Biochemist: What are we starting from, and how does it sit?

The target is an HK97 gp10 family phage protein from Kiloniella, possibly one domain of it: MSAKAHNRRQAAKLRRLLQRAPEEITKEVKEALVEAAQTVQADAIKRAPYPELKRALADKQAIGIQSNGFKVVMGFRTKSQLKRNDVDYEPAWVEYGTKPHSLKRRSFVKGKQIRVGSGGQHPGTPARPFMTPAAEINRKENRRRVGDAVNKAVKRMVRNG

The starting design is a 63-residue minibinder: MSEEDIEELEELAEENDDDLAEKFFSQDVYQTENGPVVVISVEDEIDEEEFDELMEEFYEGYN

Co-folded model of the target and the binder:
């Protein structure tokens, strides 16, 4: 059995044991996950190059908590989040840039949208990353924060369980 | 939690030198149809094949 496969089984075991733990004890783990997400969120907002992206990252839907587990998500999660904040383009284009590419032809039948002409070659745009560096710069502190909460919860369950 | 669960937890912590944080934390960037997201977890990396199902498990969090 590979070390990676062994670690995955151990992680799944930890998740299942935490899910069976009293909410009072695991609450700190979930709070630490939210705090970790908020730390990356704040950094990403500072780095985002446009005000509508900053607003979308600050949106109430930007951070989500897994209902049956111990994961948190921060970022561009829903179409309504983008619409509410006037983001009418794909945030991924800003993060990763676009490569030179043919303009996409969409042929629709019977009067629906049709792109006229053969299209051209779009030269692409440079990447302006804001999510990736926010995550990377905060990784070590977030590991410490979340890890301390997990280790504390485990010790409390063993002592008080 | 049962006593059996507590024993399993003790064994898991002991197998990892009482430092579960070092091994099980992950923080990675993923793509959704709406843009990039960062997922932070106390579990190993997320399988890309399971990512779309996972995204349906999140609800509104704190801002």
């Amino acid at each position: 059995m590979s070390a990676k496969a062994h670690n995955r089984r151990q992680a799944a075991k930890l998740r299942r044991l935490l899910q069976r733990a009293p909410e009072e004890i695991t609450k700190e783990v979930k709070e630490a996950l939210v705090e970790a997400a908020q730390t990356v969120q704040a950094d990403a907002i500072k780095r985002a190059p446009y005000p509508e992206l900053k607003r979308a990252l600050a949106d109430k839907q930007a951070i989500g908590i897994q209902s049956n587990g111990f994961k948190v998500v921060m970022g561009f999660r829903t179409k309504s989040q983008l619409k509410r904040n006037d983001v009418d383009y794909e945030p991924a284009w800003v993060e990763y840039g676009t490569k030179p590419h043919s303009l996409k032809r969409r042929s629709f039948v019977k009067g629906k949208q049709i792109r006229v002409g053969s299209g051209g070659q779009h030269p692409g745009t440079p990447a302006r990353p804001f999510m990736t560096p926010a995550a990377e710069i905060n990784r070590k502190e977030n590991r410490r924060r979340v890890g301390d909460a997990v280790n504390k919860a485990v010790k409390r369950m063993v002592r008080n369980g | 939690m049962s006593e059996e669960d507590i024993e399993e937890l003790e064994e898991l912590a002991e197998e990892n030198d009482d430092d579960l944080a070092e091994k099980f934390f992950s923080q990675d960037v993923y793509q959704t149809e709406n843009g990039p997201v960062v997922v932070i977890s106390v579990e190993d990396e997320i399988d890309e094949e399971e990512f779309d199902e996972l995204m349906e498990e999140f609800y509104e969090g704190y801002n």

Structural biologist: The structures and binding effects here are all computed, and none is measured. The binder's first helix lies against target Leu17, Val154 and Val158. Its second strand pairs with the target's backbone at Val72, Met74 and Phe76, and its second helix covers target Gln66 and Val73.

Biochemist: What do Asn34Tyr, Glu50Asp and Asn63Asp do? Asn34 touches target Arg77, Thr78 and Lys79, Glu50 has no steady partner, and Asn63 hydrogen-bonds to target Gln41 and Asp59.

Structural biologist: The predicted effect is neutral. Tyr34 reaches target Leu82 but gives up a hydrogen bond, while neither aspartate holds a contact. Gains and losses may cancel.

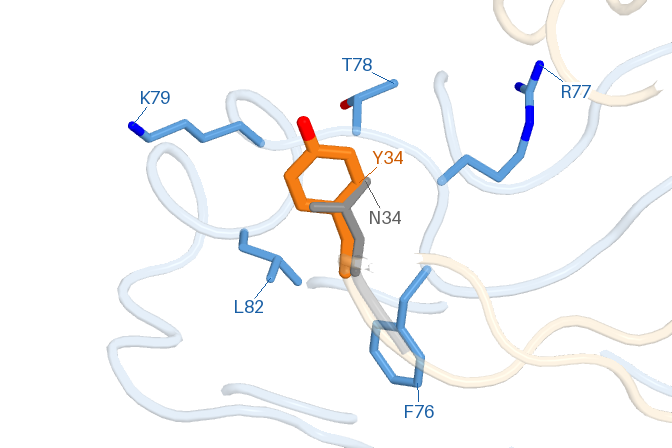
Asn34Tyr near target Arg77 and Leu82, with the old side chain gray, the new orange and the target blue. Only one of the repeated predictions is pictured each time, with dashes for its possible hydrogen bonds; the text follows the consensus of the predictions, so the two can differ.

Biochemist: And Asn34Tyr with Asp44Glu, where Asp44 rests on target Arg8?

Structural biologist: Predicted binding hardly moves. Tyr34 again reaches target Leu82 and Glu44 adds target Asn7, but binder Glu22 loses its salt bridge to target Arg143.

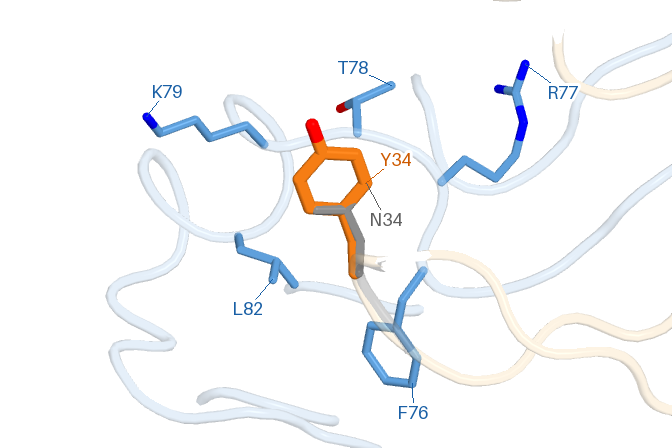
Asn34Tyr beside target Thr78, Lys79 and Leu82.

Biochemist: What about Gly35Ser and Phe58Leu? Gly35 grazes target Phe76, and Phe58 covers target residues 64–66 and 71–73.

Structural biologist: The predicted effect is negligible. Ser35 meets target Phe76, and Leu58 keeps much of the old patch, so a ring seems dispensable there.

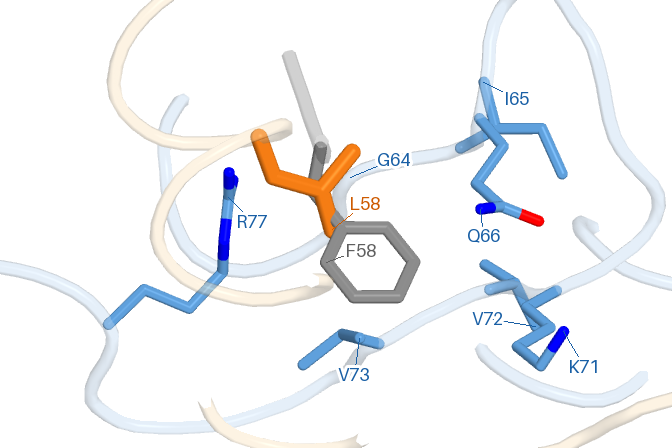
Phe58Leu near target Ile65, Gln66 and Val73.

Biochemist: Take Gln27Tyr and Val38Pro. Gln27 hydrogen-bonds to target Ala135, Arg139 and Asn142, and Val38 pairs with target Met74.

Structural biologist: Here the predicted effect is negative. Both keep those bonds and add packing, yet binder Thr32 and Asn34 lose hydrogen bonds. Proline may strain the strand, though the mutations cannot be separated.

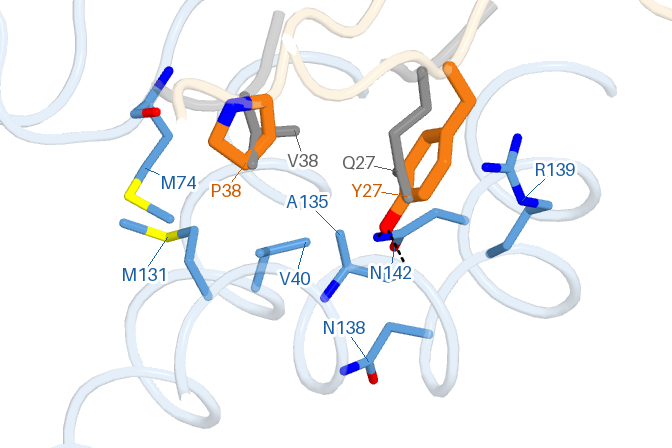
Gln27Tyr and Val38Pro with target Met74, Ala135 and Arg139.

Biochemist: How about Leu9Val and Val42Leu? Leu9 contacts target Leu17, Val154 and Met157, and Val42 contacts target Phe70 and Val150.

Structural biologist: No real change is predicted. Both keep those side-chain partners, although Leu42 loses a backbone bond to target Phe70. These greasy sites apparently tolerate modest size changes.

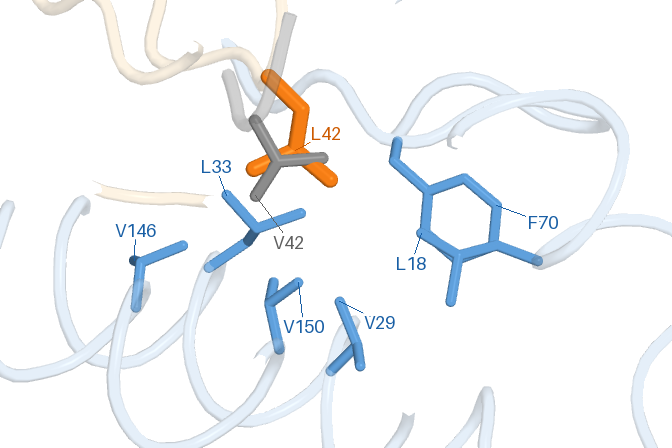
Val42Leu near target Phe70 and Val150.

Biochemist: And Ile46Gln with Glu60Gly? They replace residues touching target Lys71 and Gln61, respectively.

Structural biologist: The predicted effect is neutral. Both contacts fade, suggesting that neither contributes much.

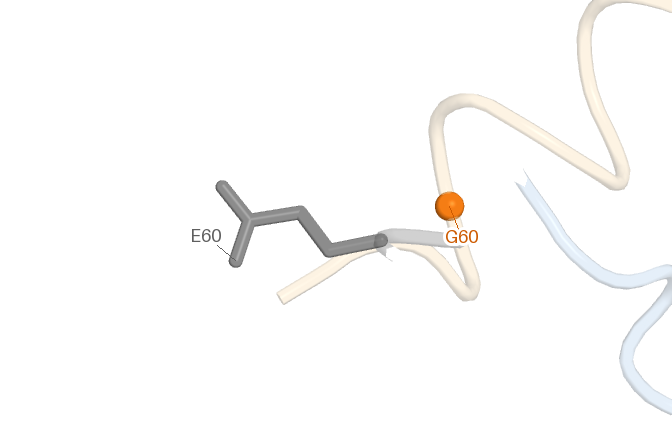
Glu60Gly, with the old binder overlaid on the new pose and no target residue near enough to draw.

Biochemist: Consider Glu10Arg, Leu20Gly and Phe25Leu. Glu10 touches target Val158, Leu20 target Leu14 and Asn151, and Phe25 target Asn142, Arg143 and Val146.

Structural biologist: Their predicted effect is negative. Arg10 and Leu25 keep their partners, but Gly20 nearly disengages. Lost packing and a floppier loop could be responsible.

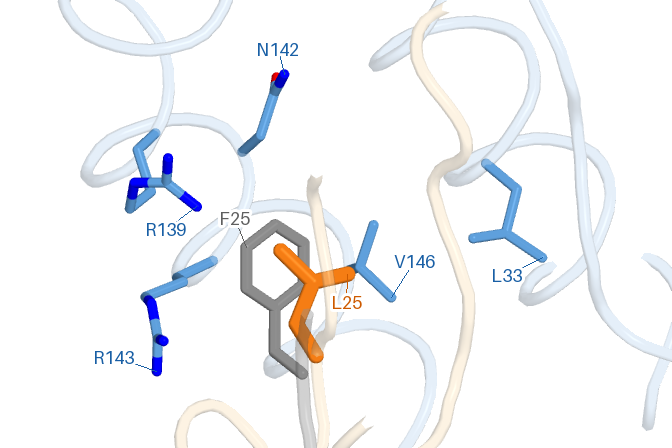
Phe25Leu facing target Asn142, Arg143 and Val146.

Biochemist: What if Phe25Leu comes with Glu57Tyr? Glu57 hydrogen-bonds to target Gln66 and Ser67.

Structural biologist: Predicted binding stays level. Leu25 retains target Arg143 and Val146, and Tyr57 trades its hydrogen bonds for packing on target Gln66, perhaps an even exchange.

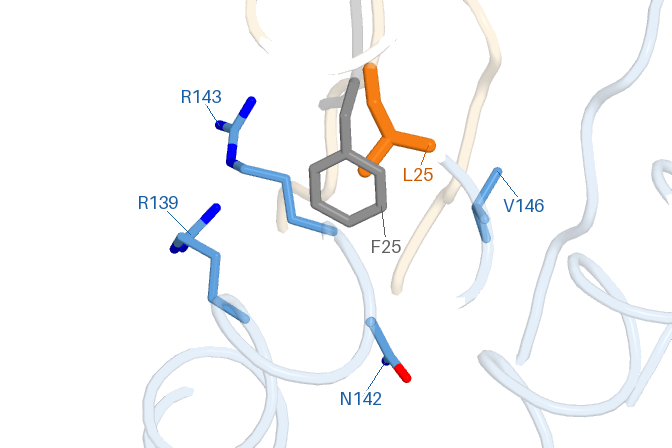
Phe25Leu beside target Arg143 and Val146.

Biochemist: And Phe25Leu with Asp19Glu, where Asp19 only brushes target Asn151?

Structural biologist: Again the predicted effect is neutral. Glu19 has no steady partner, and Leu25 packs as in the previous design. Leucine seems adequate there, which points to the other mutations in the Leu20Gly design.

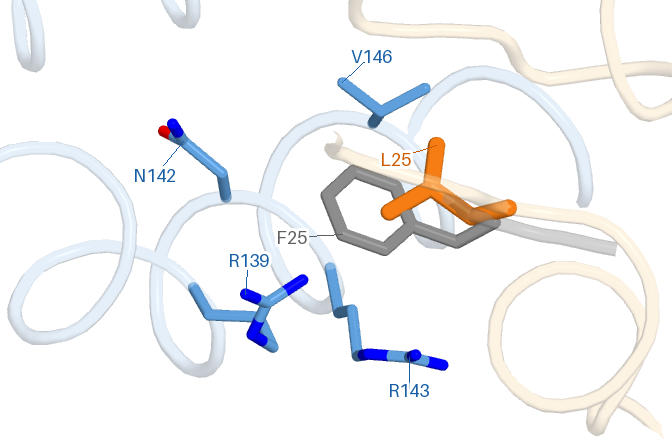
Phe25Leu near target Asn142 and Val146.

Biochemist: What about Leu20Ser and Pro36Tyr? Leu20 lies on target Leu14, and Pro36 nestles among target Phe76, Pro91, Ala92, Glu95 and Met131.

Structural biologist: The predicted effect is negative. Tyr36 adds a hydrogen bond to target Tyr96, but binder Gln31 loses its own, and Ser20 detaches. Both designs that shrink Leu20 suffer, hinting that its bulk matters.

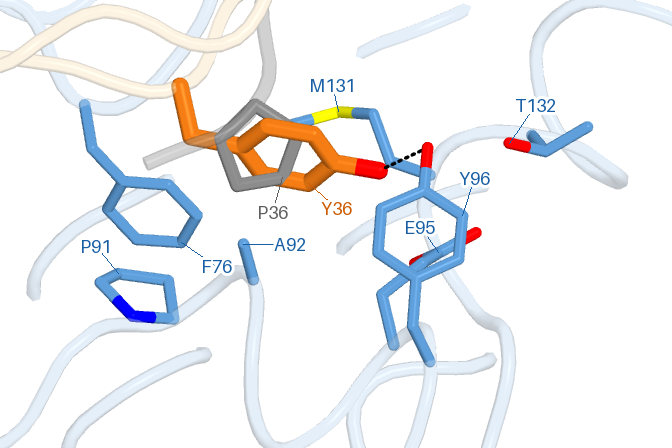
Pro36Tyr among target Phe76, Tyr96 and Met131.

Biochemist: Take Glu8Gly, Gln27Arg and Tyr62His. Glu8 touches target Leu17, Gln27 bonds to target Ala135, Arg139 and Asn142, and Tyr62 touches target Val34 and Ile65.

Structural biologist: Together they have a negative predicted effect. Gly8 and His62 largely lose contact, while Arg27 drops two hydrogen bonds and approaches target Arg139. Charge repulsion is one plausible contributor.

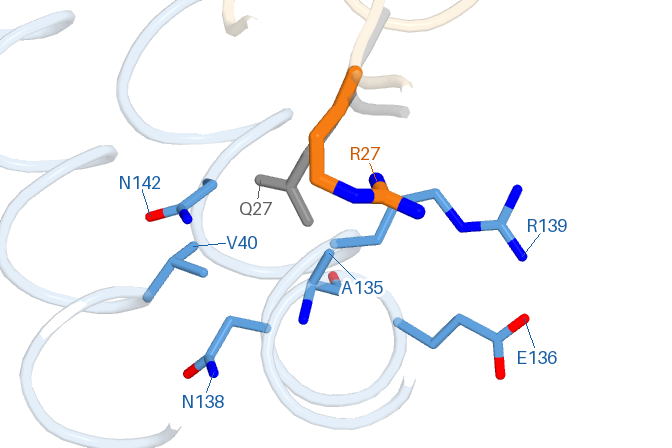
Gln27Arg near target Ala135, Arg139 and Asn142.

Biochemist: And Ala13Leu with Asn34Tyr? Ala13 scarcely reaches target Val154, and Asn34 sits along target residues 77–79.

Structural biologist: The predicted effect is positive, and this becomes the running best, carrying both mutations forward. Leu13 packs against target Val154 and Lys155, and Tyr34 reaches target Leu82. Since earlier Tyr34 designs are neutral, leucine filling a gap is the likelier cause, though it is not isolated.

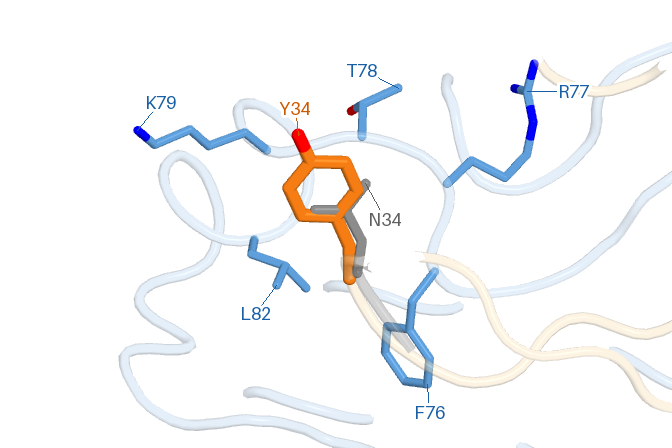
Asn34Tyr alongside target Arg77, Lys79 and Leu82.

Biochemist: From there, what about Leu9Tyr and Lys23His? Leu9 sits among target Leu17, Val154, Met157 and Val158, and Lys23 touches target Asn7.

Structural biologist: Against the running best, the predicted effect is negative. Tyr9 keeps its neighbors and adds hydrogen bonds to the target's backbone, while His23 loses contact. That loss, or crowding by the ring, may be the cost.

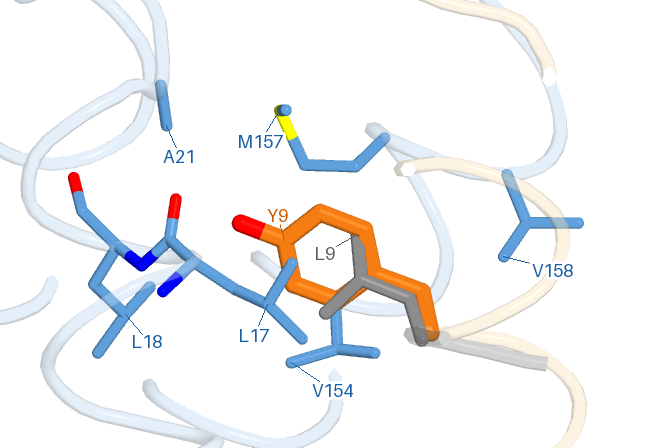
Leu9Tyr among target Leu17, Val154 and Met157.

Biochemist: How do Asp5Thr and Tyr34Leu fare? Asp5 touches target Leu17 and salt-bridges to target Arg20, and Tyr34 spans target Arg77 to Leu82.

Structural biologist: They have a negative predicted effect. Thr5 keeps only a hydrogen bond to target Arg20, and Leu34 misses target Leu82. Either the lost charge pair or the shorter reach could matter.

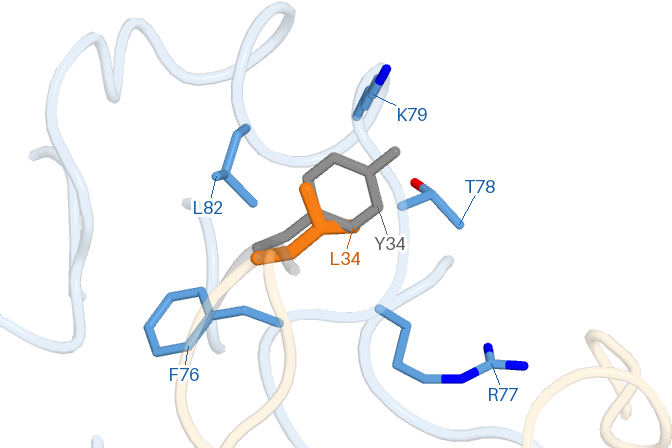
Tyr34Leu near target Lys79 and Leu82.

Biochemist: And Asp18Phe with Val42Ala? Asp18's backbone bonds to target Lys155, and Val42 contacts target Leu33, Phe70 and Val150.

Structural biologist: The predicted effect is negative. Phe18 loses that bond, and Ala42 no longer packs against target Phe70 or Val150. Alanine probably underfills a site that accepts leucine.

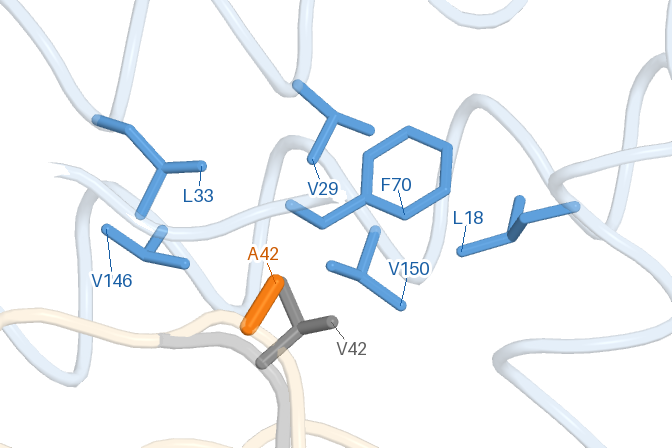
Val42Ala near target Leu33, Phe70 and Val150.

Biochemist: Consider Asp19Glu, Gln27Tyr and Tyr59Trp. Asp19 now bonds to target Asn151, Gln27 keeps its three hydrogen bonds, and Tyr59 skims target Arg77.

Structural biologist: This design's predicted effect is negative. Tyr27 and Trp59 gain packing, but Glu19 lets go, and binder residues 18, 20 and 22 lose backbone bonds to the target. Loosening that loop may outweigh the gains.

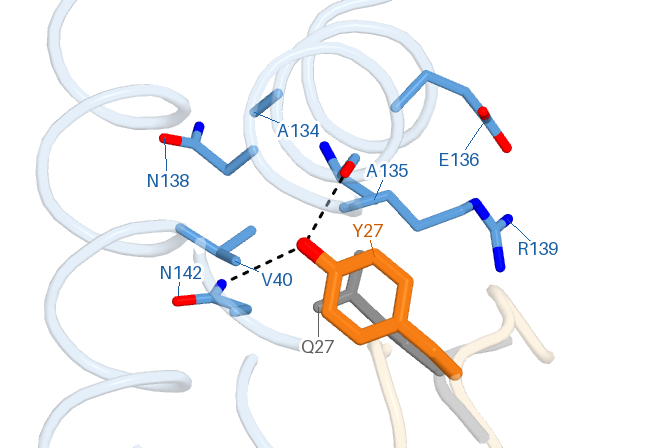
Gln27Tyr near target Val40, Ala135 and Arg139.

Biochemist: What about Phe24Ile and Gln31Asn? Phe24 covers target Gln10, Ala11 and Leu14, and Gln31 bonds to target Tyr96.

Structural biologist: A negative effect is predicted. Asn31 keeps its bond, but Ile24 loses target Gln10, and binder Asp18 and Asp19 lose hydrogen bonds. The ring may help seat this loop.

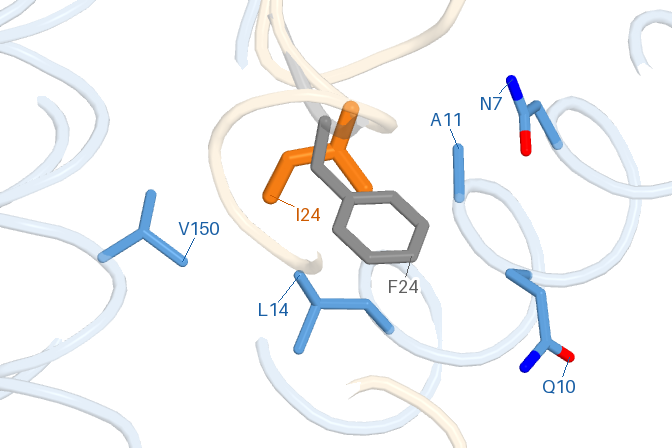
Phe24Ile beside target Gln10, Ala11 and Leu14.

Biochemist: And Asp18Asn, Ser41Ala and Glu43Asp? Asp18 bonds to target Lys155, Ser41 to target Phe70, and Glu43 salt-bridges to target Arg15 and Lys71.

Structural biologist: The predicted effect is positive, so all three join the running best. Asn18 keeps its bond, Ala41 only packs on target Lys71, and Asp43 retains target Arg15. Neighboring binder residues gain packing on target Ala11, Leu14 and Val72, perhaps by settling closer, but the contacts don't clearly explain the gain.

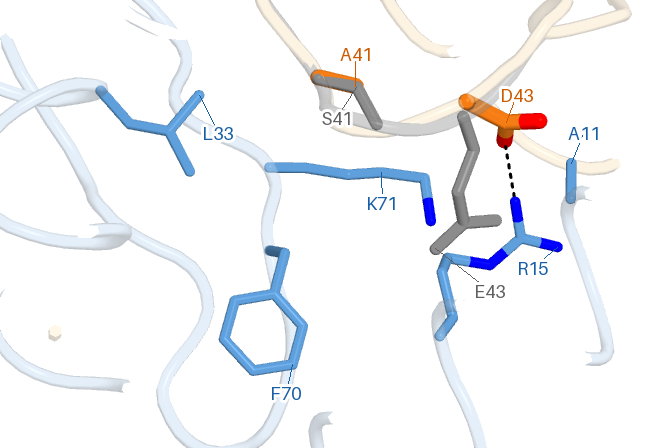
Glu43Asp and Ser41Ala near target Arg15, Phe70 and Lys71.

Biochemist: What about Gly35Phe, Val38Ile and Glu45Leu? Gly35 grazes target Phe76 and Ala92, Val38 touches target Met74 and Ala135, and Glu45 salt-bridges to target Lys4.

Structural biologist: The predicted effect is strongly negative. Phe35 and Ile38 add packing, but binder Gln31 and Thr32 lose hydrogen bonds, and Leu45 swaps the salt bridge for contact with target Arg8. The added bulk may displace the turn preceding the strand.

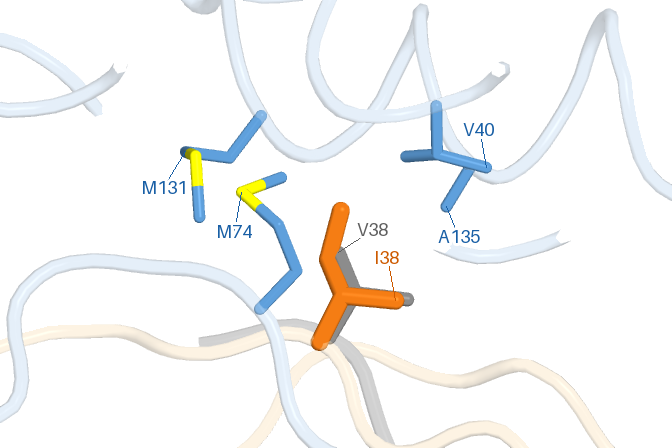
Val38Ile among target Val40, Met74, Met131 and Ala135.

Biochemist: Which design comes out best overall?

Structural biologist: The one combining Ala13Leu, Asp18Asn, Asn34Tyr, Ser41Ala and Glu43Asp. It has a confidently modeled interface and far better predicted binding than the start: MSEEDIEELEELLEENDNDLAEKFFSQDVYQTEYGPVVVIAVDDEIDEEEFDELMEEFYEGYN

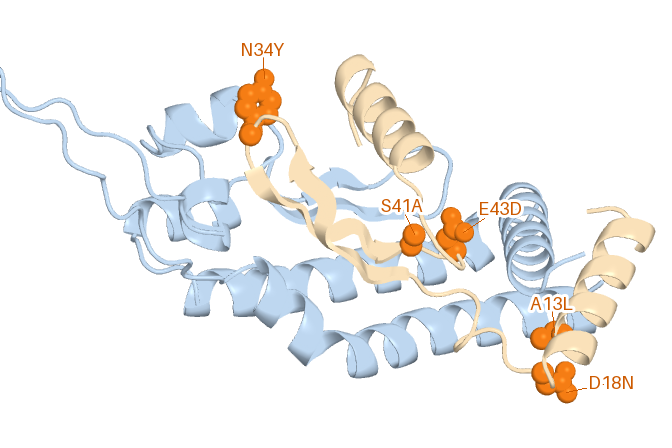
The final complex, target pale blue and binder pale orange, with side chains that differ from the start as orange spheres.

Biochemist: So what does this target want?

Structural biologist: The predictions favor a binder strand paired with target Val72 to Phe76, flanked by well-fitted hydrophobic residues. On the binder, that means aliphatic side chains at 9, 13, 20 and 42, phenylalanine at 24, and phenylalanine or leucine at 25 and 58. They also favor keeping Gln27's hydrogen bonds, Tyr34's reach, and acids at 5, 43 and 45 facing target Arg20, Arg15 and Lys4.

The mutations come in groups, so the cautions are inferences: avoid shrinking binder positions 20 and 42, putting positive charge beside target Arg139, or crowding binder positions 35 to 38. Extra contacts alone do not ensure better predicted binding.